Scientist: This site on a LuxR family transcriptional regulator from Corynebacterium mixes leucines and phenylalanines with charged and polar side chains. How does a nanobody cover the greasy parts without burying polar groups unpaired?

Target: MSVPEKALSVPALSKRELEVVLTWLTSVSKREVGKLLGVSEDTVRTHIARVRGKYMSVGRPASTKSDLMLRLMQDGFFDHRNA

Starting nanobody: QVKLEESGGGLVQAGRSLRLSCAASEHIANFLWIGWFRQAPGKERESVAVIFNLAESISYADSVKGRFTISRDNAKKTLYLQMNSLKPEDTAVYYCAALRLGINLGISWGQGTQVTVSS

Structure prediction before any mutation:
Amino acid sequence: MSVPEKALSVPALSKRELEVVLTWLTSVSKREVGKLLGVSEDTVRTHIARVRGKYMSVGRPASTKSDLMLRLMQDGFFDHRNA
Amino acid sequence: QVKLEESGGGLVQAGRSLRLSCAASEHIANFLWIGWFRQAPGKERESVAVIFNLAESISYADSVKGRFTISRDNAKKTLYLQMNSLKPEDTAVYYCAALRLGINLGISWGQGTQVTVSS
């Protein structure tokens, strides 16, 4: 189904992909993400690459960490619940 | 600012149990993940048990599976770690940590509580 001309095409990201990439956006290294989430650094790299690939497939590349952050914010993945 | 305060650490004999608590300044449901981490002297920090709220799953380090149980009390904004069958290898400073989404995306850490297991 087509969206309104001003709507963004949001890729279908898995729950695990979101957890990995959003944690990465708070940390300086993929190694540290692996330690925090209990997975290997290679697993972290693979998930980030898949997320970037999914954004590329919808015509919204995220080549840098900053680009990816902006994409995820635009698409509402930084949804915040106040206490 | 999210605040996390651990309690319940101490000295305990191997084979005994201990329960850690982490009091959060906001609802546990507000975090993408929240969990327990530990750092033994001379070693890198490692994850012990983490609740992933989005995936609705719990992860445990292999070394603690079957012995440790993470749980939460949403009404009290408290995370727990029940540590059974403690071993000297479990000796470490235990930290509570959580990731909250928002304008200041970041991981918050507690001050840590020492757990020492004597043989």

Colleague: The structures and binding outcomes are all computed, and none has been measured. Numbering runs sequentially along each chain. Initially, binder W33 in CDR1 hydrogen-bonds to target T23, and joins framework F37 and W109 against target L36. CDR2 lies over target K15, L18, E19 and L37, while CDR3 covers target T23, L25, T26 and F78.

Scientist: What happens with S57->G + L101->A?

Colleague: That variant ranks far lower than the start. Binder position 57, in CDR2, has no stable contact either way. L101, in CDR3, brushes target L22 and F77 through H80, whereas alanine only grazes F78. Binder L32 also loses target E19. Reduced hydrophobic cover may be the cost, though either mutation could contribute.

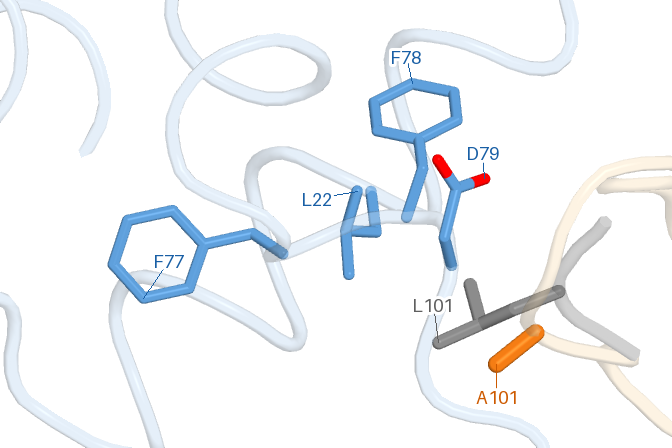
L101->A near target L22, F77, F78 and D79, with the old side chain gray, the new one orange and target residues blue. Dashes in these pictures mark polar contacts in a single prediction; the discussion ignores those that don't recur across predictions.

Scientist: And V50->I + L101->E?

Colleague: Predicted affinity decreases sharply. In CDR2, a light touch on target L36 by V50 becomes packing on L37 by isoleucine, and binder L99 gains target L22. But E101 holds no lasting contact. A carboxylate plausibly suits neither the phenylalanines nor acidic D79 of the target, although it isn't tested alone.

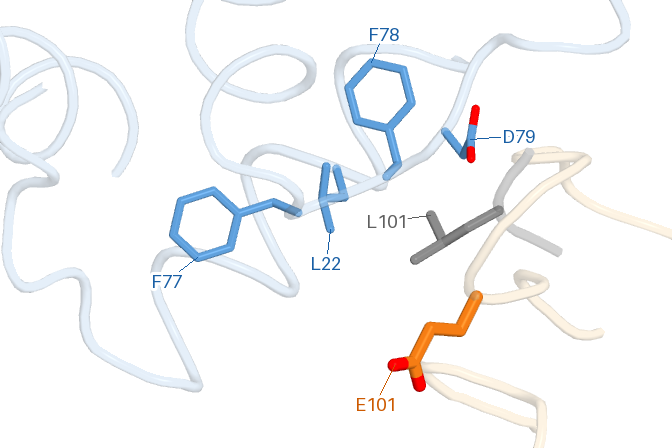
L101->E beside target L22, F77, F78 and D79.

Scientist: What about L32->V on its own?

Colleague: It ranks higher and becomes the incumbent, the best design so far. Leucine at this CDR1 position packs against target E19 and L22. Valine keeps E19 and gives up L22, which binder L99 picks up. The shorter side chain may let CDR3 settle closer.

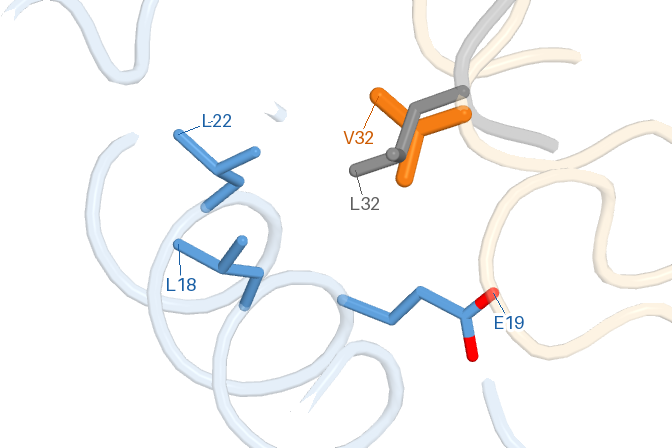
L32->V with target L18, E19 and L22.

Scientist: Building on that, N53->L + L101->Y?

Colleague: The ranking is essentially unchanged, so neither is kept. Position 53, in CDR2, only skims target E19 with either residue. In the incumbent, L101 rests against target F78 and H80, while tyrosine retains just H80. The ring seems tolerated, unless the mutations offset each other.

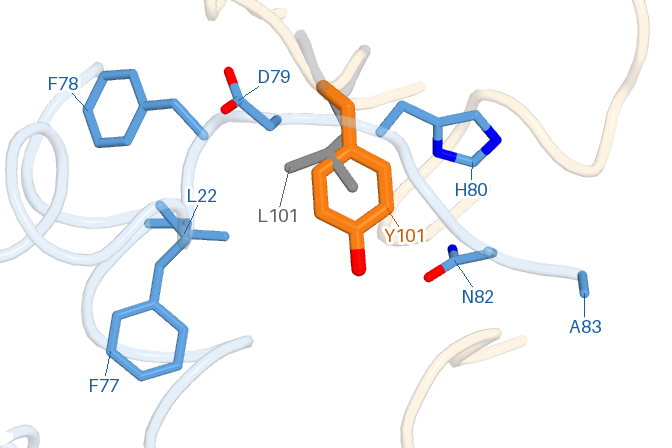
L101->Y near target L22, F78 and H80.

Scientist: How does F52->I + A55->R fare?

Colleague: It is much less likely to bind, by the model. In the incumbent's CDR2, F52 lies against target R16, E19 and L37, and the A55 backbone hydrogen-bonds to E19. The variant has no reliable predicted placement, so I can only speculate: losing the ring may hurt, as may putting arginine near target K15 and R16.

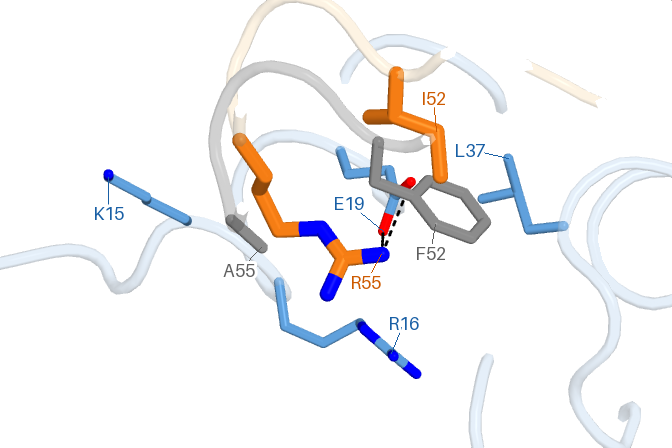
F52->I + A55->R with target K15, R16, E19 and L37.

Scientist: What does N30->E + L54->T do?

Colleague: It ranks far below the incumbent. Position 30, in CDR1, grazes target H80 before and after. In CDR2, threonine preserves L54's packing on target K15 and E19 and its backbone hydrogen bond to E19, but loses L18. That suggests hydrophobic reach matters, though the added charge could also be responsible.

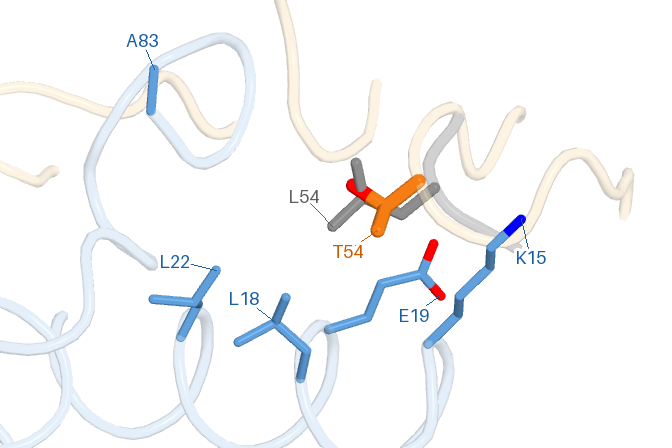
L54->T near target K15, L18 and E19.

Scientist: And I28->F + N53->I?

Colleague: Predicted affinity stays about level, and the incumbent stands. Neither residue at CDR1 position 28 engages the target steadily, and I53 brushes target E19 just as asparagine does. Extra hydrophobic surface probably earns little where it meets so little.

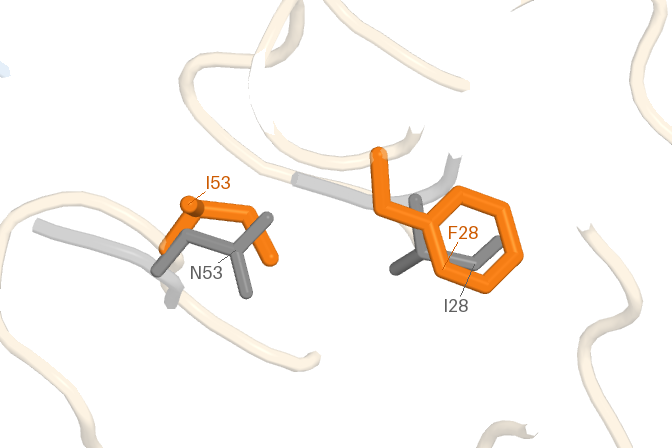
I28->F + N53->I, with no target residue close enough to be drawn.

Scientist: Suppose the only mutation is F52->G?

Colleague: The variant ranks lower. The ring's packing on target R16, E19 and L37 dwindles to a faint touch on E19. Binder A55 gains R16, apparently without compensating. As a single mutation, this is direct evidence that the model values the phenylalanine.

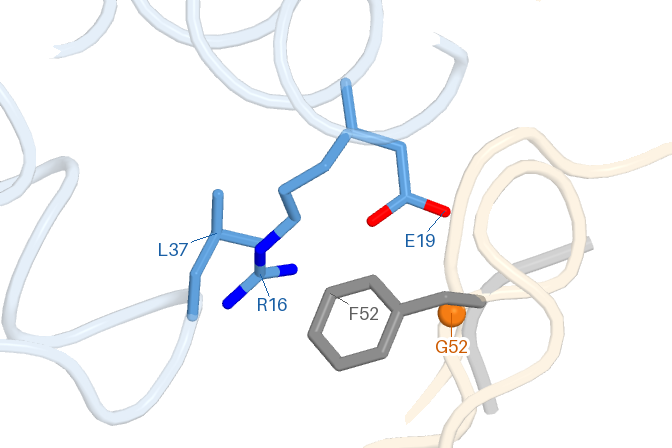
F52->G with target R16, E19 and L37.

Scientist: What about F52->Y + L54->I?

Colleague: Predicted affinity decreases steeply. Tyrosine keeps target E19 and L37 and hydrogen-bonds to the L37 backbone, but drops R16. I54 makes the same contacts as leucine, and binder V32 gains target L22. The contacts don't explain so large a fall. Desolvating the hydroxyl or fitting a differently branched side chain might cost something.

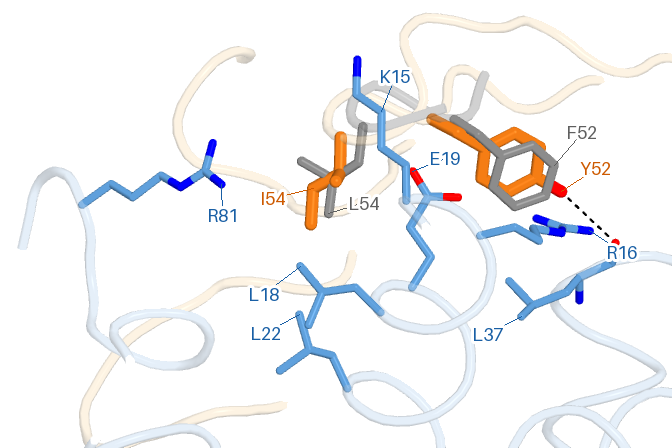
F52->Y + L54->I near target K15, R16, L18, E19 and L37.

Scientist: And W33->F + F52->L?

Colleague: The model finds this far less likely to bind. F33 still lies on target L36 and L37, but lacks the indole NH for hydrogen-bonding to target T23. L52 keeps E19 and L37 while losing R16. Binder I107 gains target L36, yet the losses seem to dominate, and I can't apportion them.

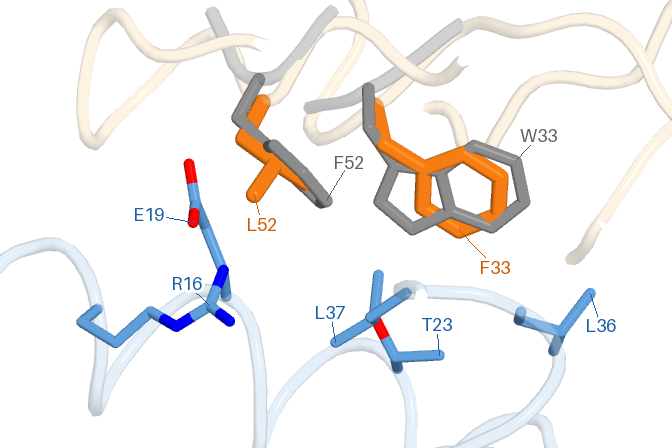
W33->F + F52->L with target R16, E19, T23, L36 and L37.

Scientist: How about F52->Q + G102->L?

Colleague: That ranks much lower. It replaces the ring on target R16, E19 and L37 with a polar amide, and adds bulk at CDR3's G102, whose backbone hydrogen-bonds to that of target F78. The model can't place this variant with confidence, so its contacts are unknown.

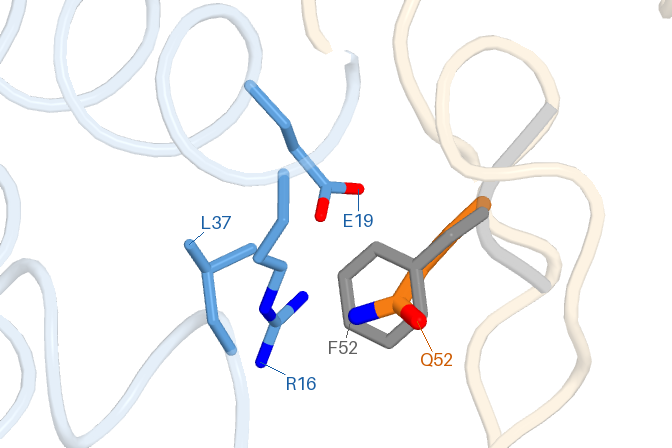
F52->Q beside target R16, E19 and L37.

Scientist: What comes of A55->S + L101->Y?

Colleague: Predicted affinity increases, and both mutations enter the incumbent. Serine keeps the backbone hydrogen bond to target E19 and adds one from its side chain, a hydroxyl being a natural partner for a carboxylate. Y101 again holds target H80 without F78. Its earlier pairing was neutral, which points toward serine, though no variant isolates it.

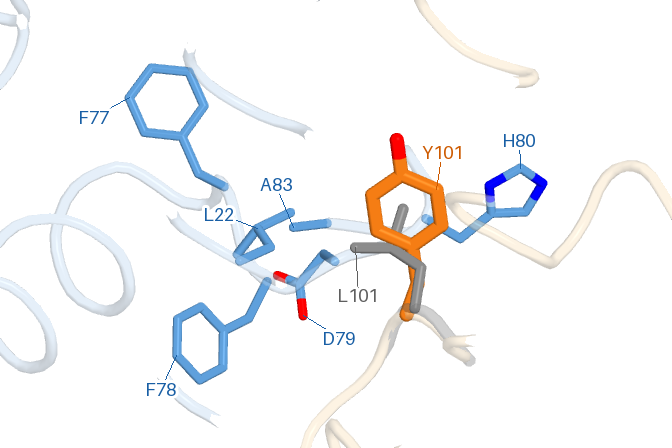
L101->Y near target F78, D79 and H80.

Scientist: From there, N53->L + Y101->F?

Colleague: This ranks higher still and takes over as incumbent. L53 only grazes target E19, as asparagine does. Where tyrosine packs on target H80 alone, F101 nestles against L22, F78, D79, H80 and A83, and binder L54 also reaches A83. Without a hydroxyl to satisfy, the ring may sit deeper. That is the likelier explanation, but L53 could contribute.

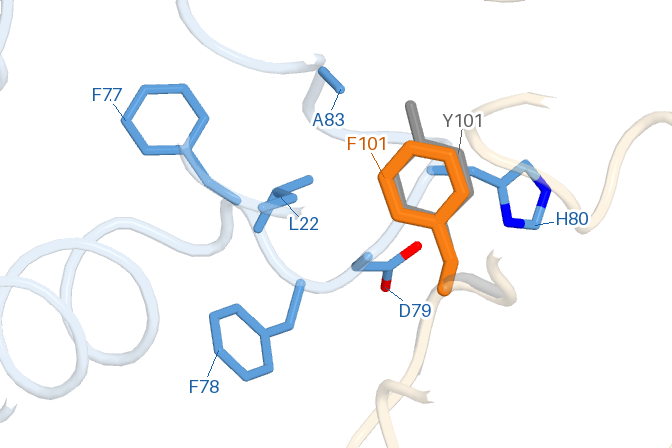
Y101->F with target L22, F78, D79, H80 and A83.

Scientist: What about L99->T?

Colleague: A large decrease in predicted affinity follows. This CDR3 leucine covers target L22 and T23, whereas threonine merely brushes T26, and binder F101 loses target D79. The shorter, more polar residue probably leaves a gap that also unsettles its neighbour.

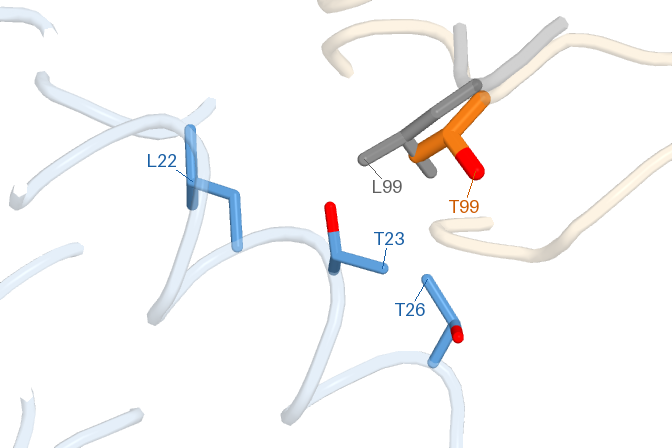
L99->T near target L22, T23 and T26.

Scientist: And F52->V + S55->L?

Colleague: It ranks far lower. The mutations remove the ring that lies on target E19 and L37, along with the hydroxyl that bonds to E19. Either loss could matter, but no dependable arrangement of the complex emerges to show what replaces them.

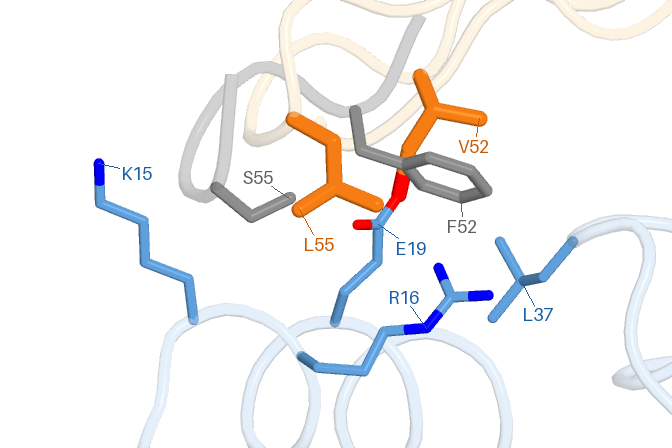
F52->V + S55->L with target K15, R16, E19 and L37.

Scientist: What does G102->L do by itself?

Colleague: By the model, binding becomes less likely. The backbone hydrogen bond to target F78 survives, so the contacts give no explanation. Perhaps the loop needs a conformation that glycine adopts more easily.

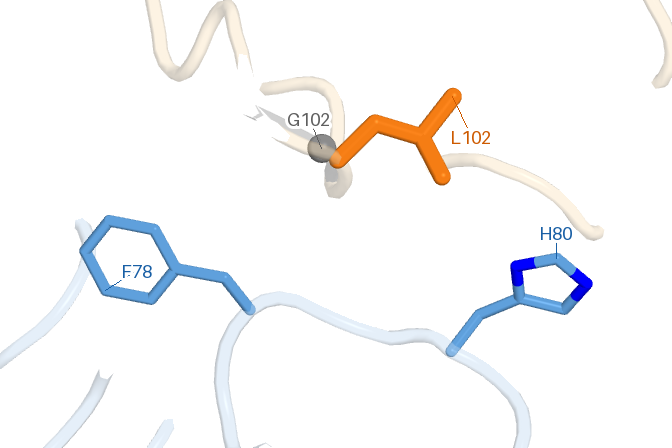
G102->L beside target F78 and H80.

Scientist: Which design is best overall?

Colleague: The one carrying L32->V + N53->L + A55->S + L101->F, which ranks far higher than the start and has a confidently predicted interface.

Final design: QVKLEESGGGLVQAGRSLRLSCAASEHIANFVWIGWFRQAPGKERESVAVIFLLSESISYADSVKGRFTISRDNAKKTLYLQMNSLKPEDTAVYYCAALRFGINLGISWGQGTQVTVSS

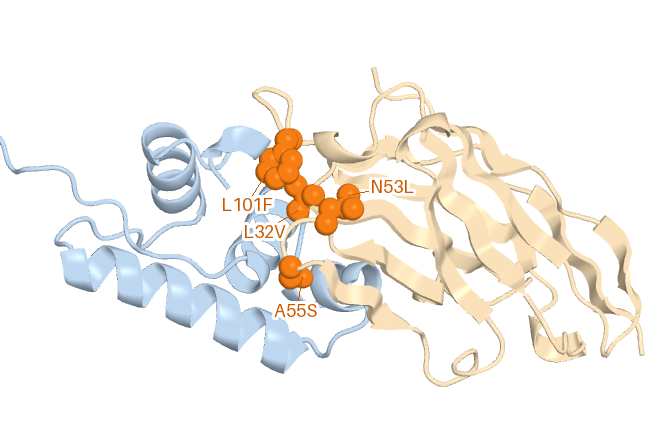
The final complex, with the target pale blue, the binder pale orange and side chains that differ from the start as orange spheres.

Scientist: So what does this target want from a binder?

Colleague: The predictions favor well-fitted hydrophobic side chains with a few precise hydrogen bonds. In CDR3, that means leucine at 99 over target L22 and T23, phenylalanine at 101 against target L22, F78 and H80, and glycine at 102. CDR1 does best with compact valine at 32 and tryptophan at 33, which pairs with target T23. CDR2 does best with phenylalanine at 52, leucine at 54 reaching target L18, and serine at 55 bonding to target E19.

Other contacts in the final model are untested individually: binder L105 on target L22, L25, T26 and F78, binder F37 and W109 on target L36, binder S57 bonding to target R16, and a salt bridge from binder E44 to target K35. Binder positions 28 and 53 look permissive.

The predictions argue against replacing F52, since every variant that does so ranks lower, and against threonine at 99 or leucine at 102. Less certainly, because the evidence comes from paired mutations, they disfavor small or acidic residues at 101, beta-branching at 54, bulk at 55 and losing the hydrogen-bond donor at 33.